Client: The target is the ribosomal protein S18 acetylase RimI-like enzyme from Deinococcus.

Target sequence: MTRPLIRPVRPADEARLGEIAYLTGFFGGSAERYFPDPQLFADLWMRAYFRLPDSVGFVAQVSGDVIGYIIGSVDERAYRRALVRVVVDTVLPGLLSRRYRRPLAALPYLLRSLRYPSPHVSVGEFPAHLHLNLLPTSRGLGLGDNLLQGFLQRLRERGVPGVQLSTTDENVAALGLYRKAGFSVAAAEQTQLWTPWLGRPARQLCLVRRTGG

Starting minibinder: SGDAKEKLDFTILVAAFILMAIRLILMNEQDKLKQEKKEDDGSKLAEIEGELDTVRKKLKIVQDSVNFYYDIENN

Computed backbone of the complex, before any changes:
Amino acid sequence: MTRPLIRPVRPADEARLGEIAYLTGFFGGSAERYFPDPQLFADLWMRAYFRLPDSVGFVAQVSGDVIGYIIGSVDERAYRRALVRVVVDTVLPGLLSRRYRRPLAALPYLLRSLRYPSPHVSVGEFPAHLHLNLLPTSRGLGLGDNLLQGFLQRLRERGVPGVQLSTTDENVAALGLYRKAGFSVAAAEQTQLWTPWLGRPARQLCLVRRTGG
Amino acid sequence: SGDAKEKLDFTILVAAFILMAIRLILMNEQDKLKQEKKEDDGSKLAEIEGELDTVRKKLKIVQDSVNFYYDIENN
């Protein structure tokens, strides 16, 4: 078995991270079920981090293949500005070109995502956020902890006081990982966001951690 | 017809993205004012809260229109 390597995210990783986000974006499986346009998904979920000079990210890599990642922002307001620019500079022009194959098929989810936002807490206390995703074949090797510790160390080095994340209560393995890493649940909310595809409501959690003493 | 439905859906999609961008801008202004601890920002914060409520209402109207249209097509 080739040993995984942990390294910082590079600009050339954007497409692969978008792909991994897509493959893991529905309760551990593919987001295709509710979002059948992978390029539009990647632009909305991933591109802003590559447009942010101070984004933080690490990948797990085996034999040149990226198999998992952690990525986030150290400043929520800067992230939102970058996402606005992605919408204006990439998405809206892309809807007028042939960039997206099935953008209309994503419309039901897009509208629901605006109606059912994830719970979050004060951006003053927890200005950073993160997303951590591993392909199924990458799990059980301690990679999630390695990625998370690298991310937290980078936040500490930059004097970032705290970080928040969103997950579901069904993601038991990730909750165990975050709890062991010092995260706690700060908010919980039932959501109908995925009900048309999941067949039931889901419970979203906002987890938080301070980065220093 | 199918062509008219597609143009309507595309228009709704573009409108949804524009509303998404406006919401993000307003959320940033709201958070900026709260973090700056300004005594004199109360009326501006109330104005931003009102604009966010307007965006939420417009998004609900768009969502209800899509649900109604989708229900007709499936029945």

Consultant: Every structure and binding effect described here is a computed prediction, not a measurement.

Client: What does p.Arg23Lys do to the binder in the first round?

Consultant: It is predicted to be neutral. Arg23, on the binder's first helix, only grazes target Leu114 and Pro117. Lysine keeps the positive charge and the light touch on Leu114, so little is altered. The starting design stays.

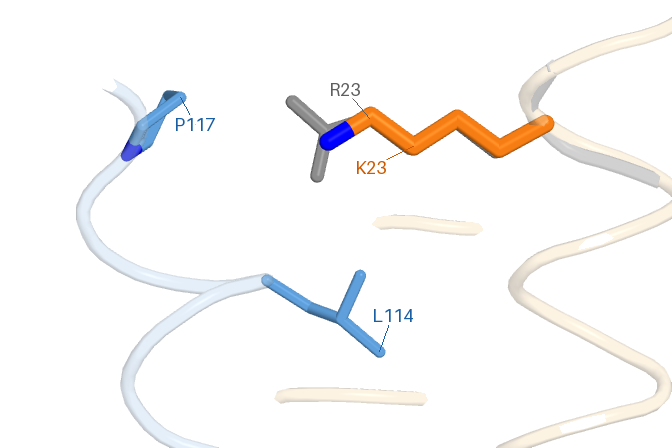
The p.Arg23Lys site with target Leu114 and Pro117, showing the old side chain in gray, the new one in orange and target residues in blue. Each close-up shows one of several predicted models, with close polar atoms joined by dashes; the description keeps to bonds found in a majority of the models.

Client: And p.Asp64Glu, on the second helix?

Consultant: It comes out level in the prediction. Asp64 brushes target Arg115, while the longer glutamate, though also negative, finds no lasting partner. The change is not kept.

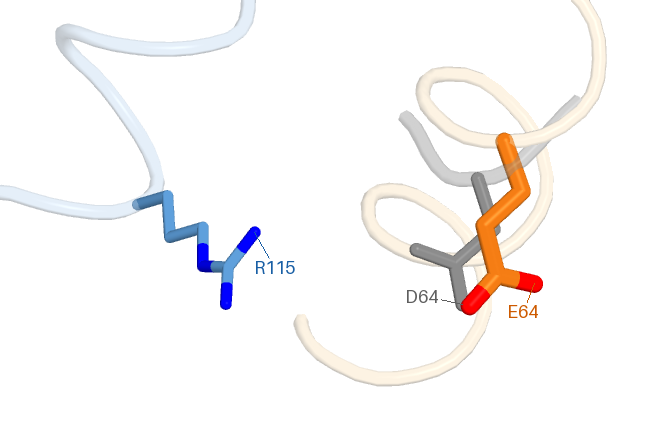
Binder p.Asp64Glu beside target Arg115.

Client: What about p.Met20Phe?

Consultant: By the model, binding is about as likely as before. Met20, on the first helix, rests against target Leu83 and Leu114. Phenylalanine keeps both and reaches target Val87, but binder Phe17 loses its own contact with Val87. The ring may just take over a neighbor's job, and Met20 stays.

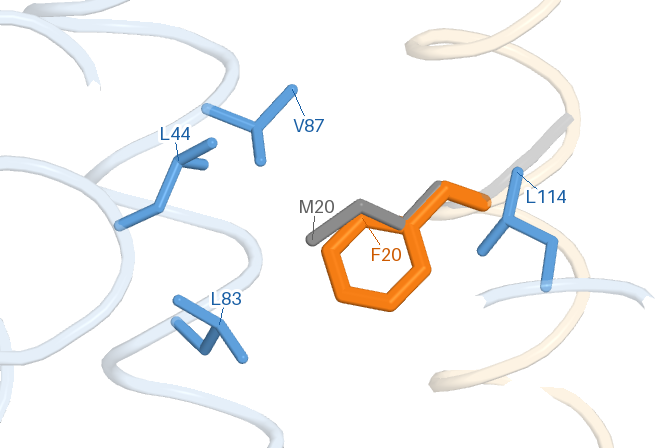
Binder p.Met20Phe among target Leu44, Leu83, Val87 and Leu114.

Client: How does p.Val14Ile fare?

Consultant: The predicted effect is neutral. Both side chains only skim target Leu92 and Leu95 from the first helix. The extra carbon brings no closer packing, and valine is retained.

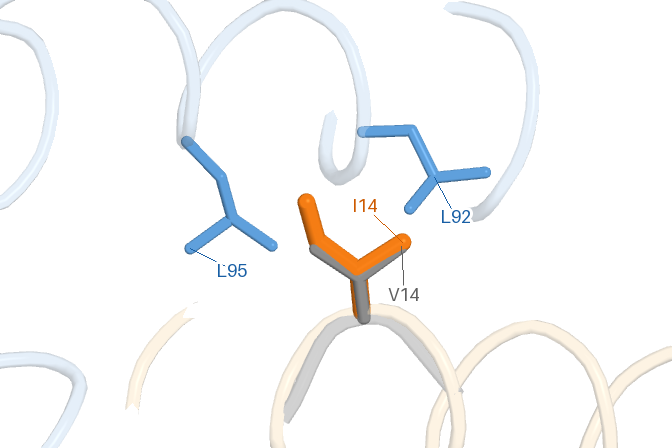
Binder p.Val14Ile with target Leu92 and Leu95.

Client: What comes of p.Gln63Met?

Consultant: The variant is expected to bind about as well as the start. Gln63, on the second helix, lies against target Leu111 and hydrogen-bonds to the backbone of target Arg112. Methionine gives up that bond and packs against target Leu111, Arg112 and Arg115. It looks like an even trade and is not carried forward.

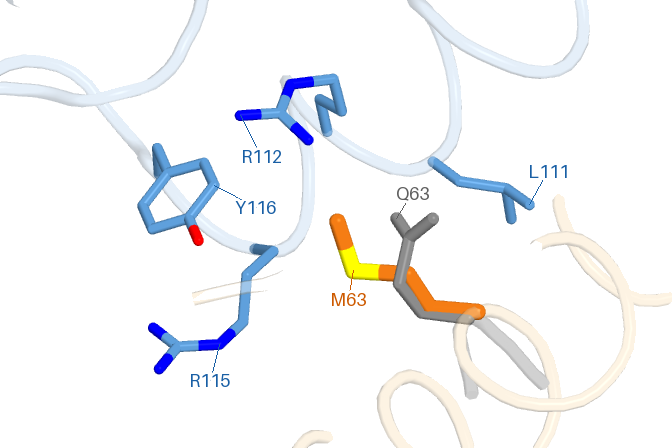
Binder p.Gln63Met with target Leu111, Arg112, Arg115 and Tyr116.

Client: And a larger ring on the first helix, p.Phe10Trp?

Consultant: It finishes neither ahead nor behind in the prediction. Phe10 covers target Leu95 and Leu96, whereas tryptophan keeps Leu95 and exchanges Leu96 for target Pro103 and Leu104. Either ring finds nonpolar surface, which may explain the tie. Phe10 remains.

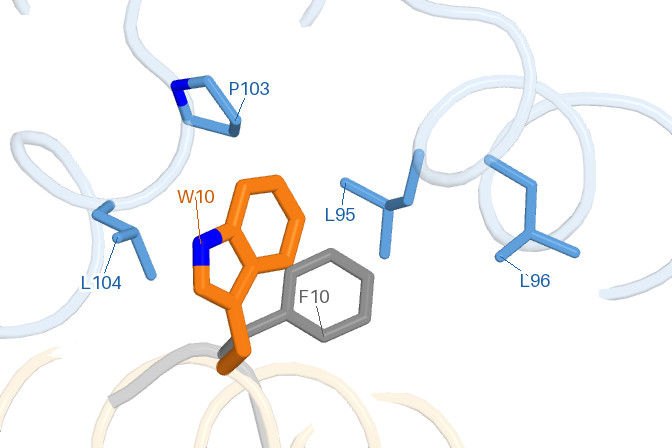
Binder p.Phe10Trp with target Leu95, Leu96, Pro103 and Leu104.

Client: What happens with p.Asp64Asn?

Consultant: This is also predicted to be neutral, so Asp64 stays. The amide removes the charge, and the faint contact with target Arg115 disappears. Together with the glutamate result, that suggests this contact contributes little.

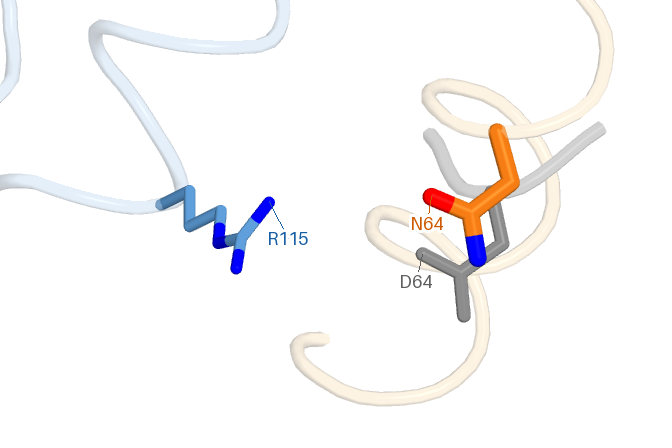
Binder p.Asp64Asn beside target Arg115.

Client: The next round reverses a charge with p.Glu6Lys. What is the result?

Consultant: Expected binding is essentially unchanged. Glu6, early in the first helix, just reaches target Leu104, and lysine has no persistent contact. No salt bridge to the target is at stake. The start is still the best design so far.

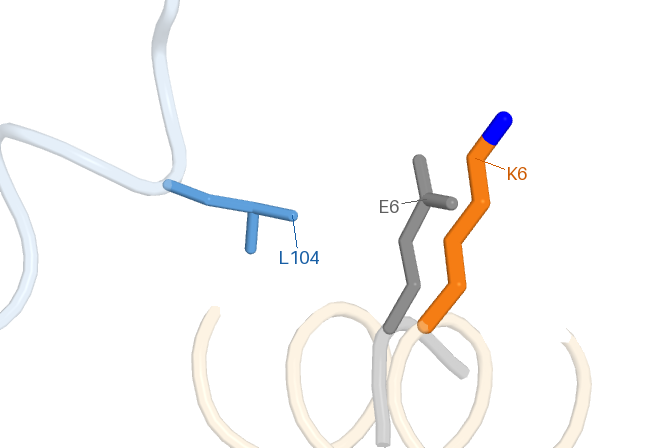
Binder p.Glu6Lys near target Leu104.

Client: And another reversal, p.Asp31Arg?

Consultant: That is predicted to be strongly deleterious. Asp31, late in the first helix, forms a salt bridge with target Arg80 and leans on target Val123. With arginine, the model cannot place the binder reliably, so there are no new contacts to describe. The likely cause is that attraction to Arg80 becomes repulsion between positive charges. Asp31 is kept.

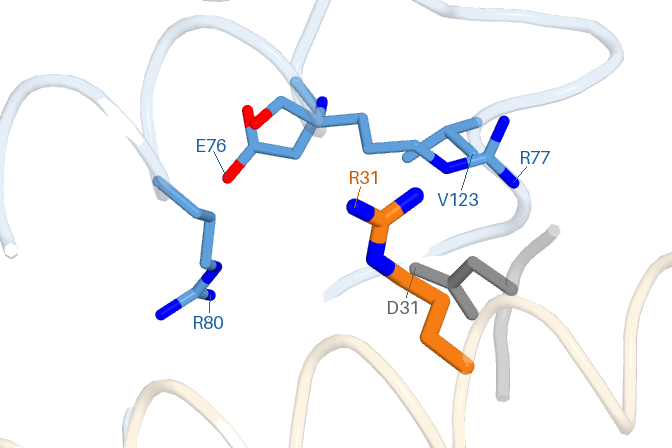
Binder p.Asp31Arg with target Glu76, Arg77, Arg80 and Val123.

Client: Where does p.Ile12Met land?

Consultant: It comes out ahead in the prediction and becomes the best design so far. Ile12, on the first helix, packs against target Leu107, while methionine touches it only lightly. An unbranched, flexible side chain may be easier to accommodate here, but the contacts do not explain the gain.

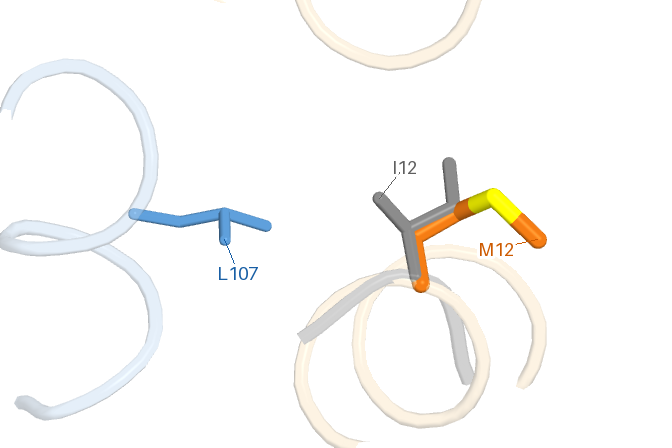
Binder p.Ile12Met beside target Leu107.

Client: With Met12 in place, what does p.Leu13Phe do?

Consultant: It gives what is expected to be a stronger binder, and it is carried forward with Met12. Leu13, on the first helix, sits among target Leu95, Pro103, Leu104 and Leu107. Phenylalanine keeps them all and extends to target Leu40 and Leu110, so the larger ring probably fills this hydrophobic pocket more completely.

Other binder residues adjust too. Asp9 and Met12 settle against target Leu107, and Arg23 gains a hydrogen bond to the backbone of target Leu114. In exchange, binder Phe10 leaves target Leu96, and binder Phe17 leaves target Leu40 and Leu95.

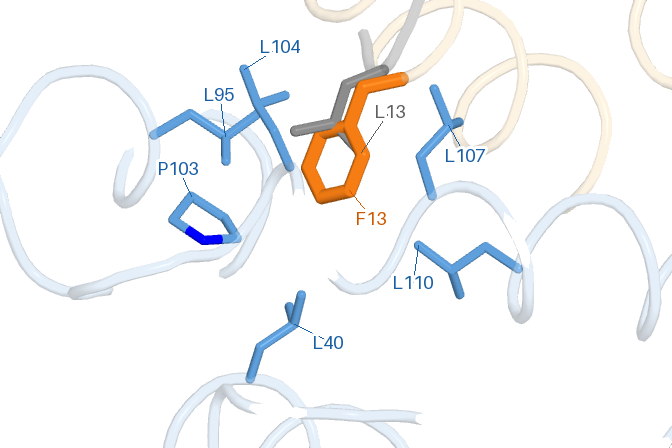
Binder p.Leu13Phe among target Leu40, Leu95, Pro103, Leu104, Leu107 and Leu110.

Client: What if p.Met12Ile restores the isoleucine while Phe13 stays?

Consultant: The variant falls far behind the best design so far in the prediction. Met12 now packs against target Leu107, which isoleucine hardly reaches. Binder Asp9 shifts from target Leu107 to Leu104, and binder Arg23 loses its hydrogen bond and packing with target Leu114. The benefit of Phe13 therefore seems to depend on its neighbor, and Met12 stays.

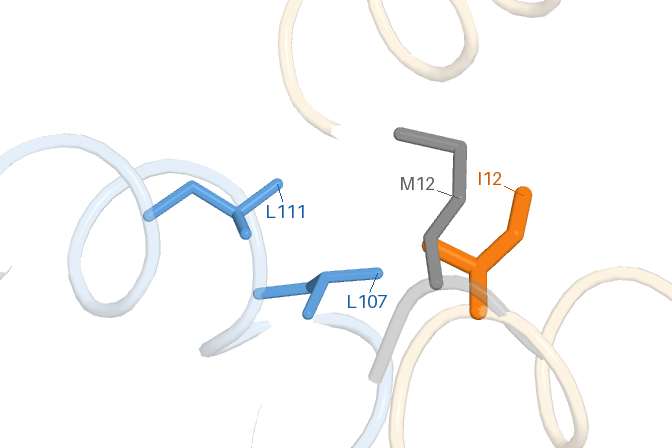
Binder p.Met12Ile with target Leu107 and Leu111.

Client: How about p.Phe17Gln?

Consultant: By the model, it is much less likely to bind. From the middle of the first helix, Phe17 contacts target Leu44, Val87, Val91 and Leu110. Glutamine reaches only target Val91 and Leu92, and the second helix's contacts rearrange. A polar amide is probably a poor substitute for a ring here, since these greasy side chains offer it no hydrogen bonds. Phe17 is retained.

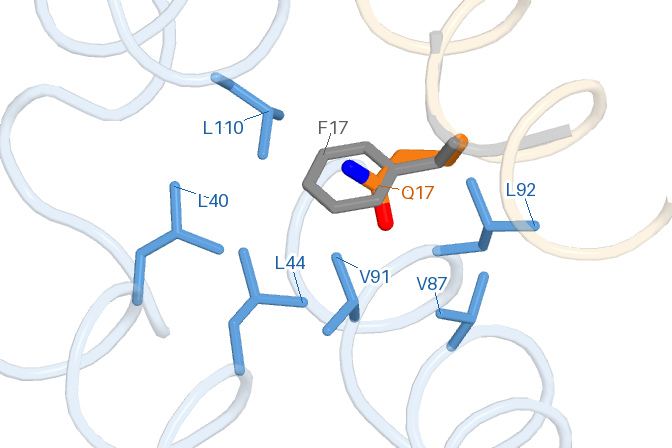
Binder p.Phe17Gln among target Leu40, Leu44, Val87, Val91, Leu92 and Leu110.

Client: What is the outcome for p.Glu6Gln?

Consultant: A much weaker binder is expected, so the change is dropped. Locally, only Glu6's glancing contact with target Leu104 goes. Farther along, binder Asp9 and Met12 come off target Leu107, and binder Phe13 loses target Leu110. The local contact does not account for so large an effect, particularly as lysine here is neutral in the starting design.

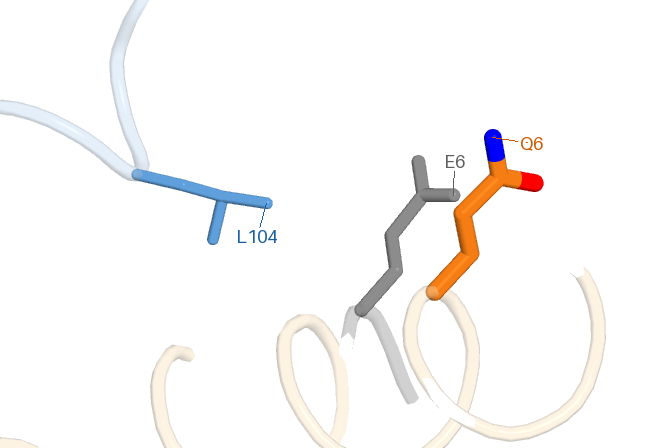
Binder p.Glu6Gln near target Leu104.

Client: And p.Ile61Thr, on the second helix?

Consultant: It is predicted to be highly deleterious. Neither residue holds any sustained contact with the target, yet binder Asp9 and Met12 again lose target Leu107, and binder Phe13 loses target Leu110. The smaller, more polar threonine might disturb how the binder's helices sit together, though that is only an inference. Ile61 stays.

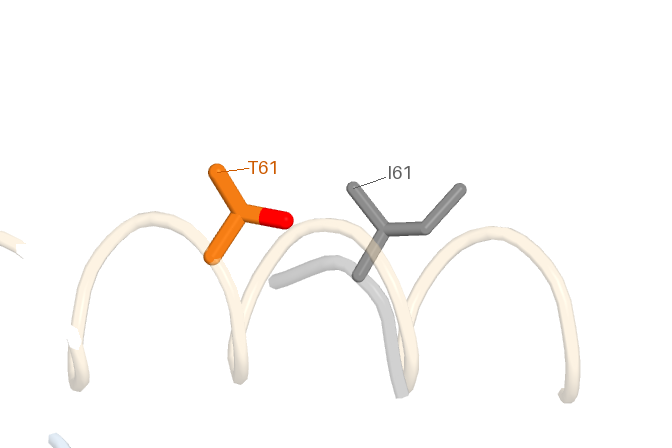
The p.Ile61Thr site, with the old binder laid onto the new pose.

Client: How does p.Met20Phe fare alongside Met12 and Phe13?

Consultant: This time it comes out far behind in the prediction. Met20 here rests only on target Leu114, and phenylalanine adds target Leu83 and Val87. However, binder Asp9 and Met12 lose target Leu107, and binder Val66 loses target Leu114. Bulk that the starting design tolerates seems to unsettle this arrangement, despite the extra local packing. Methionine is kept.

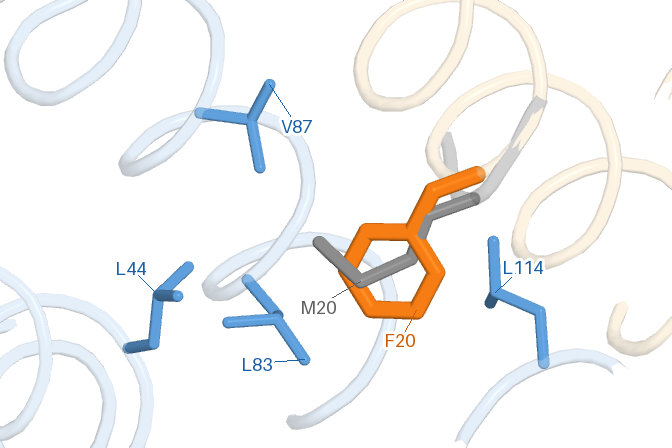
Binder p.Met20Phe with target Leu44, Leu83, Val87 and Leu114.

Client: What does p.Glu6Ala do?

Consultant: It makes binding far less likely, by the model, and is not adopted. Alanine lacks Glu6's light touch on target Leu104, and as with glutamine, binder contacts with target Leu107 and Leu110 are lost. Both changes remove a negative charge, which might matter once Met12 and Phe13 are present, but no direct contact shows why.

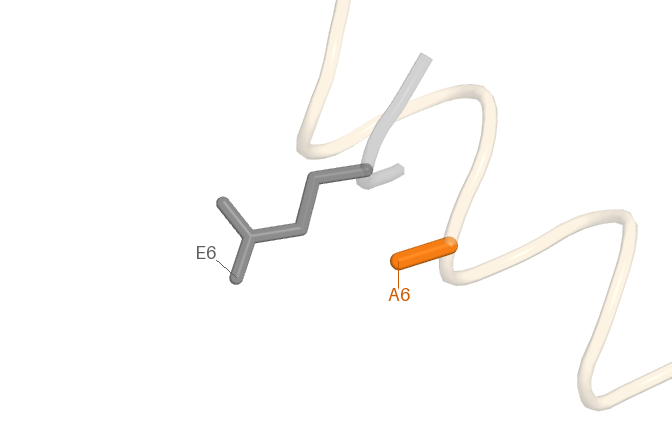
The p.Glu6Ala site, with the old binder superimposed on the new pose.

Client: Which design is best overall?

Consultant: The one carrying p.Ile12Met + p.Leu13Phe. It comes out far ahead of the start in the prediction, and its interface is modelled with confidence.

Final sequence: SGDAKEKLDFTMFVAAFILMAIRLILMNEQDKLKQEKKEDDGSKLAEIEGELDTVRKKLKIVQDSVNFYYDIENN

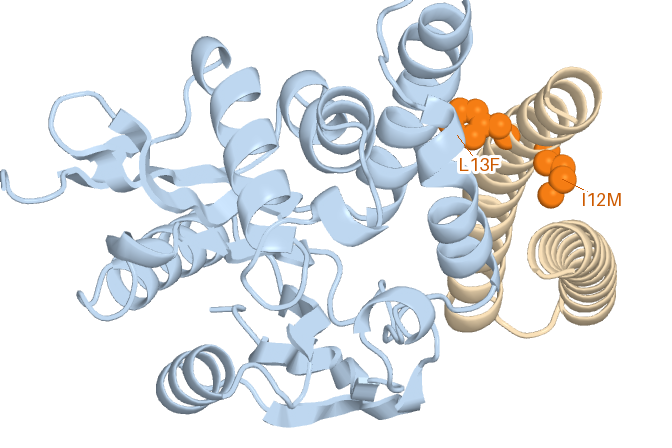
The whole final complex, with the target pale blue, the binder pale orange and the changed side chains, Met12 and Phe13, as orange spheres.

Client: So what does this target want from a binder?

Consultant: The predictions favor a long hydrophobic face on the first helix, with a polar anchor at one end. Binder position 13 prefers phenylalanine to leucine, reaching target Leu40 and Leu110, and position 12 prefers flexible methionine to isoleucine beside target Leu107. Position 17 favors a nonpolar ring against target Leu44, Val87, Val91 and Leu110. Binder Phe10, Met20, Ala21, Leu24 and Ile25 extend that face.

At the anchor, binder Asp31 supplies a negative charge for target Arg80, and binder Asn28 hydrogen-bonds to that arginine and the backbone of target Arg77. The second helix adds packing from Val66 and Glu73, with hydrogen bonds from Asn67 to target Arg115 and from Tyr70 to target Arg112 and Tyr116, though no round tests those binder positions.

The predictions argue against a positive charge at binder position 31 and a polar amide at 17. Once Met12 and Phe13 are in place, they also disfavor a ring at 20, threonine at 61, and glutamine or alanine at 6. A change that is neutral in one design can be costly in the next, so the favored binder preserves the whole fit around target Leu107 and Leu110.